# Side-chain swaps in a nanobody against a rhodanese domain

A histidine in a surface loop, offering both a flat ring and hydrogen-bonding nitrogens, was the most distinctive residue of the site examined here. It belonged to the target, a rhodanese domain-containing protein from Entomoplasmataceae, and the binder was a nanobody (VHH). However plausible they appear, all structures and binding effects below were predicted rather than measured.

Target sequence: MNNYEISKNEFYKLVDEGYIVIDVRSIGEDEMTGLSYKDSHNIPYPGVIKNAERLFPNKNEKMIIVCNYGSRSGLTAKTYRQMGYSNVFVLHGGLYGLK

Starting nanobody: EVQLVESGGGVVQPGGSLRLSCAASGFTFVLYPMHWVRQAPGKGPEWVSSINLVGDTILYADSVKGRFTISRDNSKNTLYLQMNSLRPEDTALYYCARTKKSGGRVFYSLEYFDYSSQGTLVTVSS

The predicted pose of the binder on its target:
Amino acid sequence: MNNYEISKNEFYKLVDEGYIVIDVRSIGEDEMTGLSYKDSHNIPYPGVIKNAERLFPNKNEKMIIVCNYGSRSGLTAKTYRQMGYSNVFVLHGGLYGLK
Amino acid sequence: EVQLVESGGGVVQPGGSLRLSCAASGFTFVLYPMHWVRQAPGKGPEWVSSINLVGDTILYADSVKGRFTISRDNSKNTLYLQMNSLRPEDTALYYCARTKKSGGRVFYSLEYFDYSSQGTLVTVSS
């Protein structure tokens, strides 16, 4: 487990501290799965990576990246860190890991 | 608190141009699709244009295509509408609106908007 992958308990703590939640699933996956996080912002992969600097010009933006199980969100967080986004985390186990 | 404040309305002759601005505060602007809506005298509200988070999806009502250009500057939290080749039927109160749900999908039916500005009057007359 890399140092930017966080647990369920860390997820809720960081949200309370003002981290925004970025759901990188395709449009409509919340309806198809019945899984969503109430205050998440759905910006689908791979557009979330392609448009990173236009979406988040502040490299210190505090974000937690989620998807169903962690695959797309893990890649997004890794790529964002390589771009210099140092406050980006990924939820271990994705949204299924919250329930 | 969410605030949307528009400016740039006025009186212009047919064929003229105006640029509307909508300054946003109280929310993370880049995370919300934004819209322009107009209401002509005696008519209901009419959706004019929408733009997603970074402008990679832009939609226009057929009545304004080719004449109006929506844009946004996320570093300034500001939405714009450049209106060219204005016609008398463009006369309306113009206001900007935010989609209730954040994210990259653009919902442009008026039922999906939760906040709107008060409006700026655009009058196109000879």

Numbering is sequential along each chain and follows no antibody scheme. In the starting model, that histidine, target His41, met binder Leu31 and Ser102. Binder Val30, Leu53 and Val54 gathered around Leu55 on a target helix, while binder Gly104 and Arg105 reached the target loop residues Asn42 and Ile27, respectively. Each trial was built on and compared with the current lead, initially the starting nanobody, and swaps were carried forward only if they improved on it.

## 1. V54W/K101N

Binder Val54 rested against target Asn51, Arg54 and Leu55, whereas binder Lys101 had no stable partner. The predicted outcome of V54W/K101N was a large loss of binding. The variant could not be placed reliably on the target. Tryptophan may have been too bulky to sit against the helix, although the effects of the two swaps could not be separated.

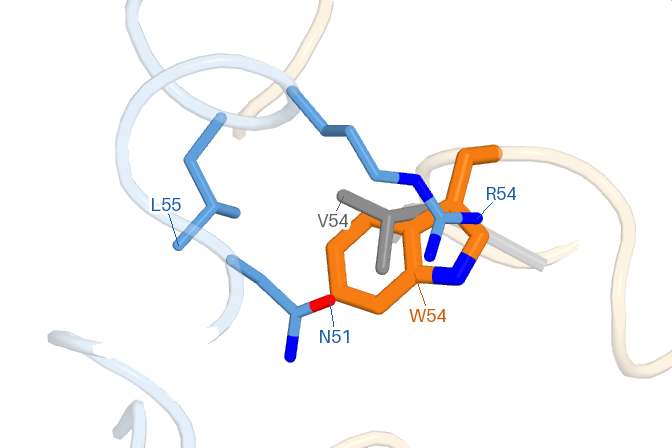
V54W beside target Asn51, Arg54 and Leu55, with the old side chain in gray, the new one in orange and target residues in blue. Throughout, dashed lines are the polar contacts of just the one model drawn; a bond that most other predictions lack is treated as absent in the text.

## 2. V54E/D56Q

The same helix-facing valine became glutamate, and binder Asp56, which grazed target Asn51, became glutamine. V54E/D56Q was a large loss for computed binding. No dependable complex emerged, so the nearby positive charge of target Arg54 apparently gave the glutamate too little in return. Either swap could have been responsible.

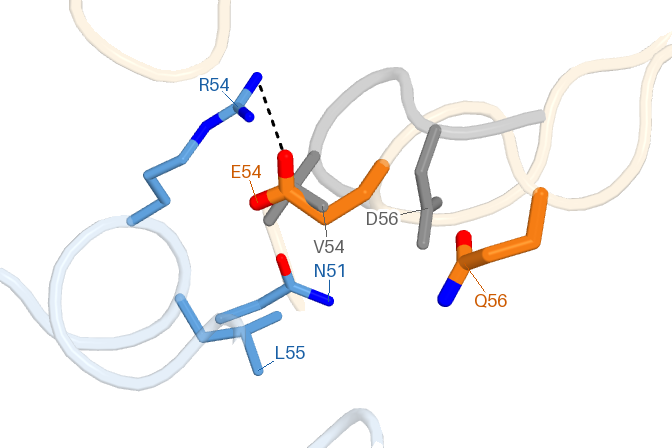
V54E/D56Q with target Asn51, Arg54 and Leu55.

## 3. S102R

Binder Ser102 lay against target His41 and formed a hydrogen bond with it. The S102R variant was expected to bind less tightly than the current lead. Its position on the target became uncertain, probably because a long, charged side chain could not reproduce the close approach of a small hydroxyl to the histidine ring.

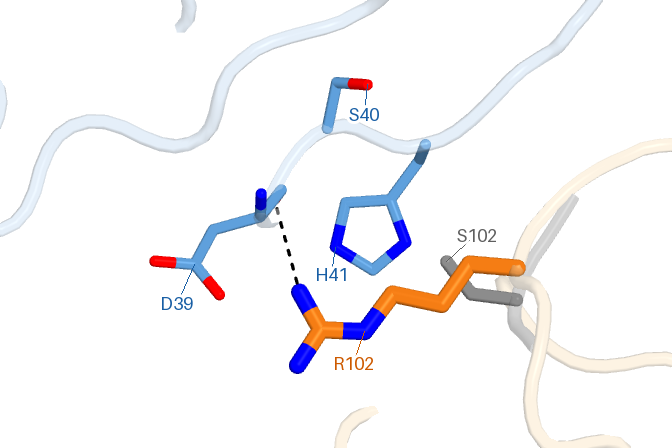
S102R with target Asp39, Ser40 and His41.

## 4. K101S

Binder Lys101, which made no persistent contact in the current lead, was changed on its own. With K101S applied, predicted binding was reduced. The model settled on no clear arrangement, a result that the lysine's contacts in the current lead did not explain.

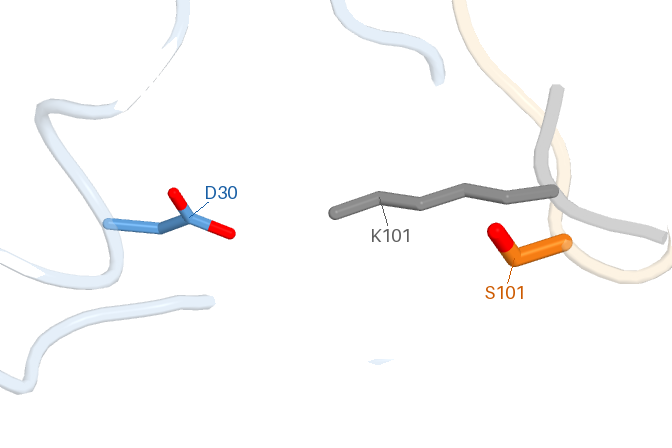
K101S with target Asp30.

## 5. D56L

Leucine replaced binder Asp56, whose only contact was a light one with target Asn51. The D56L variant was predicted to lose much of its affinity. No convincing complex formed. So marginal a contact hardly accounted for this, but the aspartate may have supported its own loop or suited a water-exposed position better than leucine did.

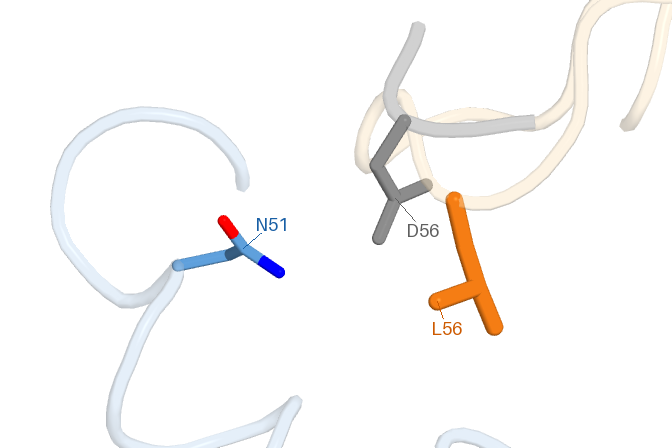
D56L with target Asn51, the variant overlaid on the earlier design's pose.

## 6. G104I

Binder Gly104 shared a backbone-to-backbone hydrogen bond with target Asn42. The computed outcome of G104I was a large loss of binding. The nanobody no longer had a well-defined placement. Where two backbones approach so closely, a bulky, β-branched side chain may have been hard to accommodate.

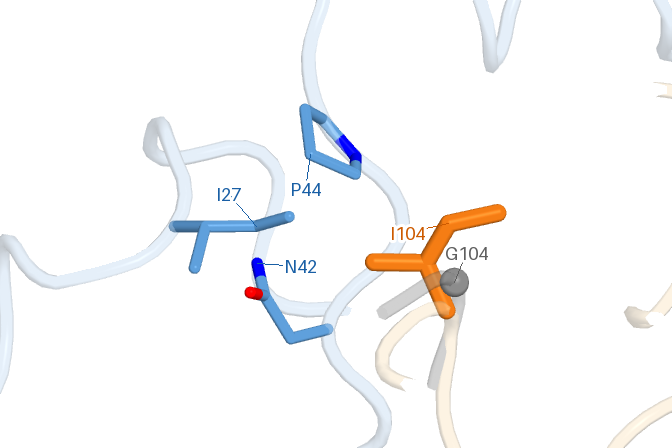
G104I with target Ile27, Asn42 and Pro44.

## 7. G104S

The same glycine, bonded to the backbone of target Asn42, was next exchanged for serine. G104S was a large gain for predicted binding, and the variant became the current lead.

Ser104 kept the backbone hydrogen bond and added no contact of its own. Serine is less flexible than glycine and much smaller than isoleucine, so it may have steadied the loop without crowding it. Models of this lead also showed a salt bridge from binder Arg105 to target Glu31, and a hydrogen bond from the backbone of binder Val54 to target Arg54.

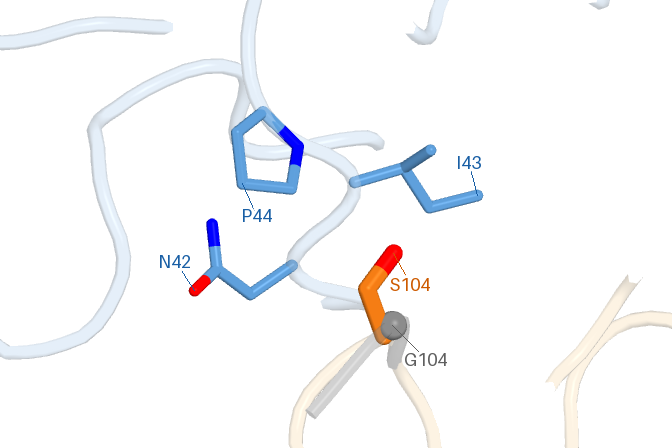
G104S with target Asn42, Ile43 and Pro44.

## 8. S102Y

Tyrosine replaced binder Ser102, the hydrogen-bond partner of target His41. The S102Y variant was expected to bind far less tightly than the current lead. The nanobody shifted, leaving Tyr102 only brushing target Asn42. Binder Tyr32 and Lys100 moved against His41, and binder Ser104 lost its backbone bond to Asn42. As with arginine, the side chain seemed too large for the serine's place, and the new contacts evidently did not compensate.

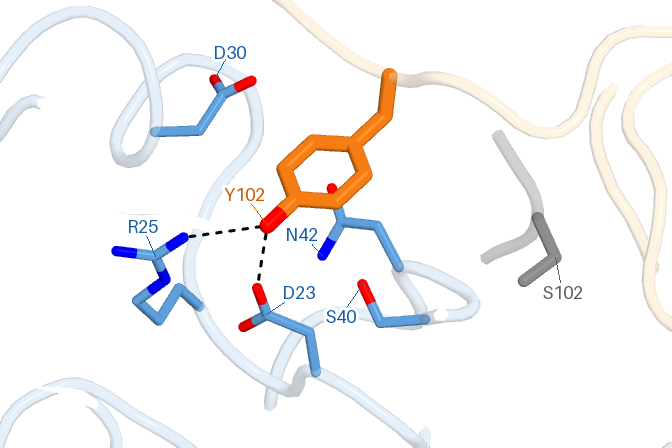
S102Y with target Asp23, Arg25, Asp30, Ser40 and Asn42, the old binder overlaid on the new pose.

## 9. V54P/S104F

Binder Val54 lay along the target helix and bonded through its backbone to target Arg54, while binder Ser104 paired with the backbone of target Asn42. With V54P/S104F applied, modelled binding was greatly reduced. No reliable binding mode remained. Proline may have distorted one backbone contact, or phenylalanine may have crowded the other.

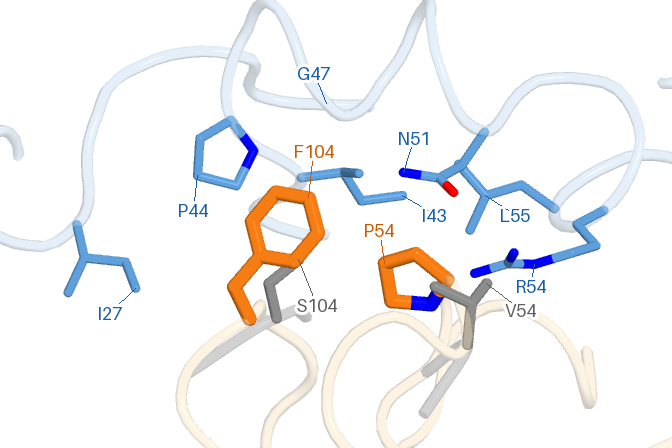
V54P/S104F with target residues including Ile27, Pro44, Asn51, Arg54 and Leu55.

## 10. L31T

Binder Leu31 nestled against the rings of target His41 and Phe56. The L31T variant lost a great deal of predicted affinity, and it could not be positioned with any certainty. Threonine, being shorter and more polar, probably failed to cover both rings as leucine had.

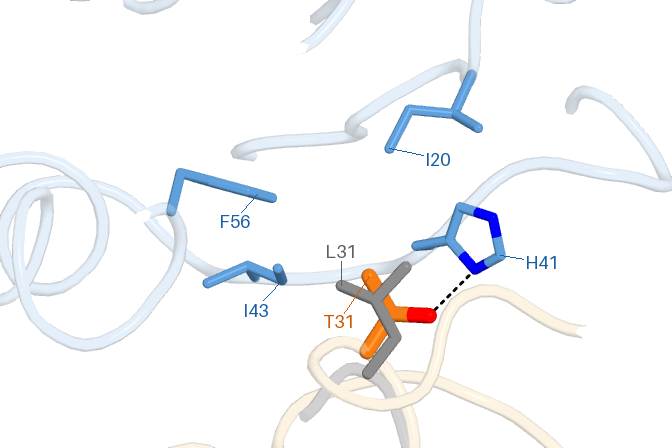
L31T with target Ile20, His41, Ile43 and Phe56.

## 11. G103H

Binder Gly103 made only glancing contact with target Asn42. The predicted outcome of G103H was a large loss of binding. His103 skimmed target Ile27 and Asn42, while binder Arg105 lost its packing against Ile27. The added ring may have displaced the arginine or disturbed a turn that relied on glycine's flexibility.

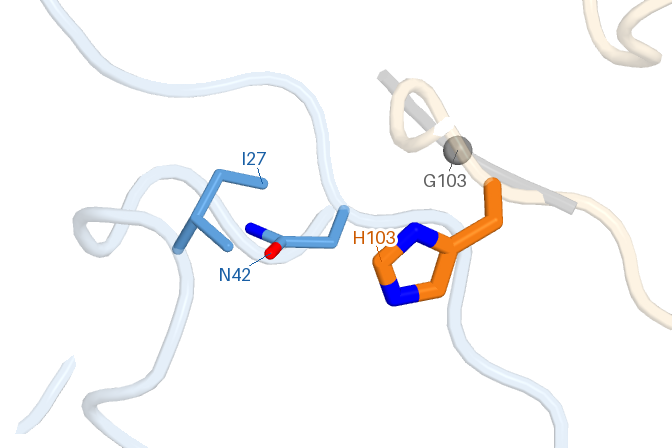
G103H with target Ile27 and Asn42.

## 12. L53V

Binder Leu53 covered a hydrophobic pair on the target, Ile43 and Leu55. L53V was a large loss for computed binding, and it yielded no trustworthy complex. Since valine is also nonpolar, the likely difficulty was shape: it is a carbon shorter and branches nearer the backbone, so it may not have reached both partners.

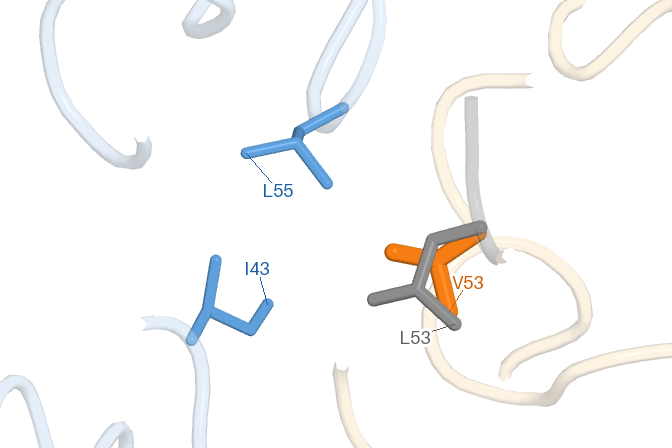
L53V with target Ile43 and Leu55.

## 13. Y32S

Binder Tyr32 only just reached target His41. The Y32S variant was expected to bind far less tightly than the current lead. Its orientation on the target was unresolved. The faint contact did not explain so large an effect, though the ring may have braced the nanobody's own binding loops.

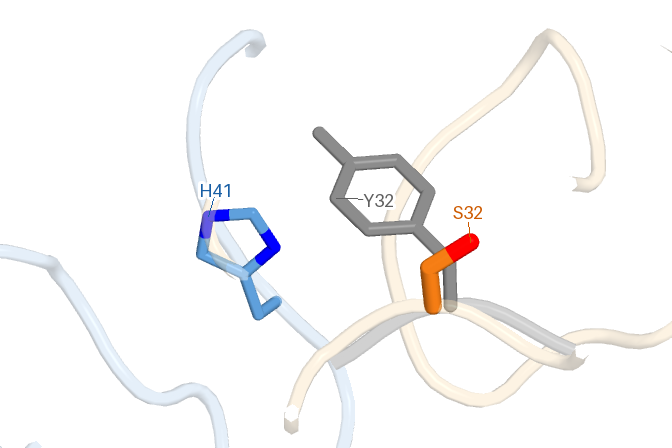
Y32S with target His41.

## 14. V54H

Binder Val54, seated against target Asn51, Arg54 and Leu55, was here swapped alone. With V54H applied, predicted binding was sharply reduced, and no credible docked arrangement was found. This isolated the position's importance and suggested that the helix surface suited a compact, nonpolar side chain better than a larger, polar ring.

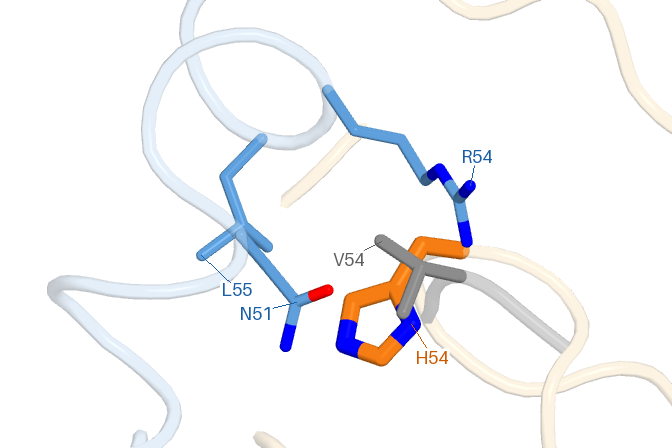
V54H with target Asn51, Arg54 and Leu55.

## 15. D56E/S104R

Binder Asp56 lightly touched target Asn51, and binder Ser104 held the backbone bond to target Asn42. The D56E/S104R variant was computed to lose much of its affinity. It had no reliable placement. Crowding by arginine would fit the other large residues tried at position 104, but a cost from lengthening the acid at 56 could not be excluded.

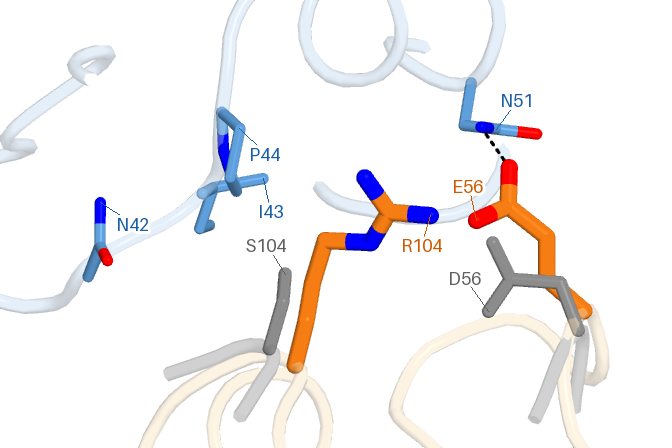
D56E/S104R with target Asn42, Ile43, Pro44 and Asn51.

## 16. V30S/V54E

Binder Val30 and Val54 both leaned on target Leu55, with Val54 also engaging target Asn51 and Arg54. The predicted outcome of V30S/V54E was a loss of binding.

Ser30 formed a hydrogen bond to the backbone of Leu55, and Glu54 stayed against Asn51 and Leu55 but released Arg54. Elsewhere, binder Asn74 bonded to the backbone of target Arg54, binder Ser75 met target Pro57, and binder Arg105 lost its salt bridge to target Glu31. The new contacts apparently did not repay the loss of that bridge and of two nonpolar side chains, although neither swap could be singled out.

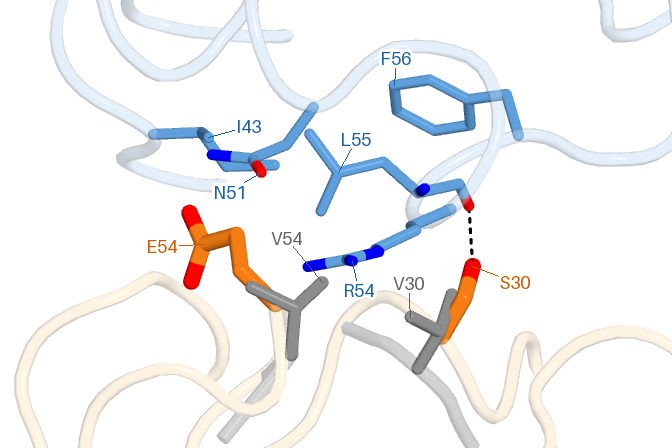
V30S/V54E with target Ile43, Asn51, Arg54, Leu55 and Phe56.

## 17. T28Y

Binder Thr28 had no lasting contact with the target. The T28Y variant was expected to bind more tightly than the current lead, and it took over that role with G104S retained. Tyr28 lay against target Phe56 and Glu61 and formed a hydrogen bond to the glutamate. Tyrosine probably suited this mixed patch because it reached further than threonine, presenting a ring to the phenylalanine and a hydroxyl to the acid.

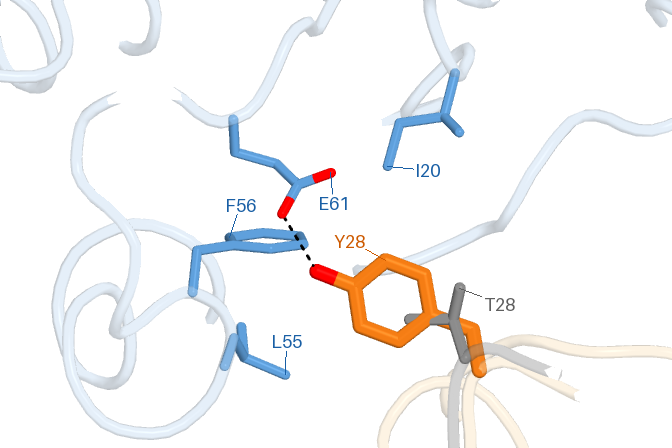
T28Y with target Ile20, Leu55, Phe56 and Glu61.

## 18. F107Y/Y108N

Neither binder Phe107 nor binder Tyr108 consistently touched the target. With F107Y/Y108N applied, predicted binding was enhanced, and both swaps joined the current lead. The new residues made no regular contact either, so the interface offered no explanation. An effect on the shape of their loop was possible, but it could not be assigned to either swap.

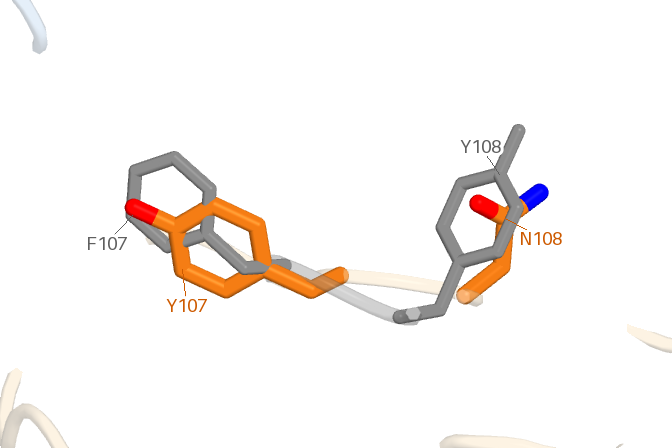
F107Y/Y108N, with no target residue near enough to be drawn.

## 19. R105S

Binder Arg105 lay across target Ile27 and formed a salt bridge with target Glu31. The R105S variant was predicted to lose affinity. Ser105 kept only a trace of contact with Ile27 and none with Glu31. Arginine had probably served twice over, its long aliphatic stem covering the isoleucine and its charged tip pairing with the glutamate.

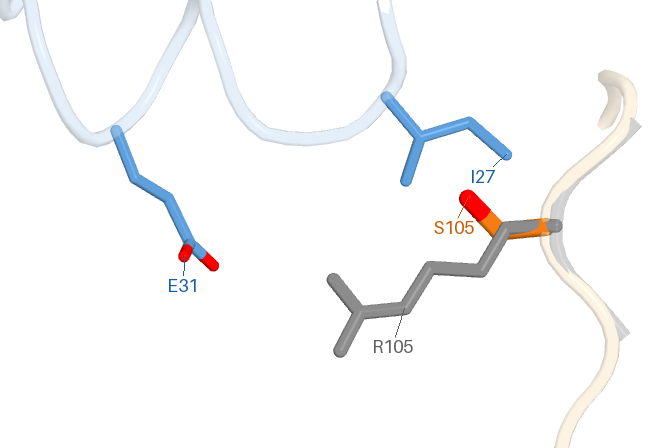
R105S with target Ile27 and Glu31.

## The final design and the target's preferences

The best design overall carried T28Y/G104S/F107Y/Y108N. It was predicted to bind far better than the starting nanobody, and its interface was modelled with confidence.

Final sequence: EVQLVESGGGVVQPGGSLRLSCAASGFYFVLYPMHWVRQAPGKGPEWVSSINLVGDTILYADSVKGRFTISRDNSKNTLYLQMNSLRPEDTALYYCARTKKSGSRVYNSLEYFDYSSQGTLVTVSS

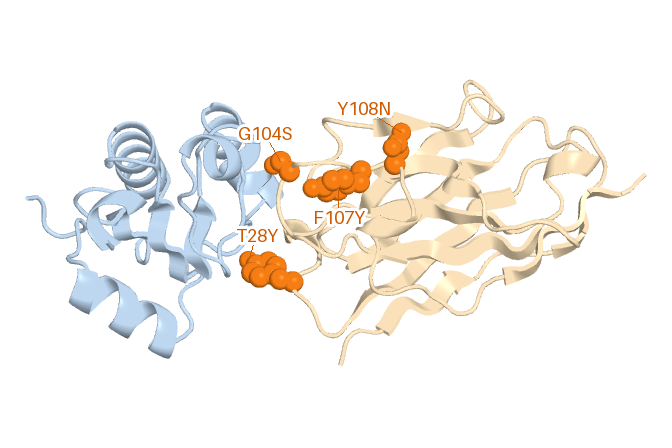
The whole final complex, with the target in pale blue, the binder in pale orange and the side chains that differ from the start as orange spheres.

The predictions favored a closely fitted hydrophobic centre, with binder Leu31 against target His41 and Phe56, binder Leu53 against target Ile43 and Leu55, and a compact valine at binder position 54 against the helix. Binder Val30 completed this patch, though it was never varied alone. At its edge, they favored tyrosine at binder position 28, able to meet both target Phe56 and Glu61.

Along the target's histidine loop, the predictions favored small binder residues: serine at 102 for the hydrogen bond to His41, glycine at 103, and serine at 104 for backbone pairing with Asn42. Positive charges flanked this stretch. Binder Arg105 paired with target Glu31, and in the final model binder Lys101 formed a salt bridge with target Asp30, which may explain the earlier cost of replacing it. Binder Tyr32, Asp56 and the Tyr107/Asn108 pair were also preferred, despite little or no direct contact.

On this computed evidence, a binder for this site should avoid bulky side chains at positions 102 to 104, shorter replacements for the leucines at 31 and 53, large or polar residues at 54, and removal of the basic residues at 101 and 105.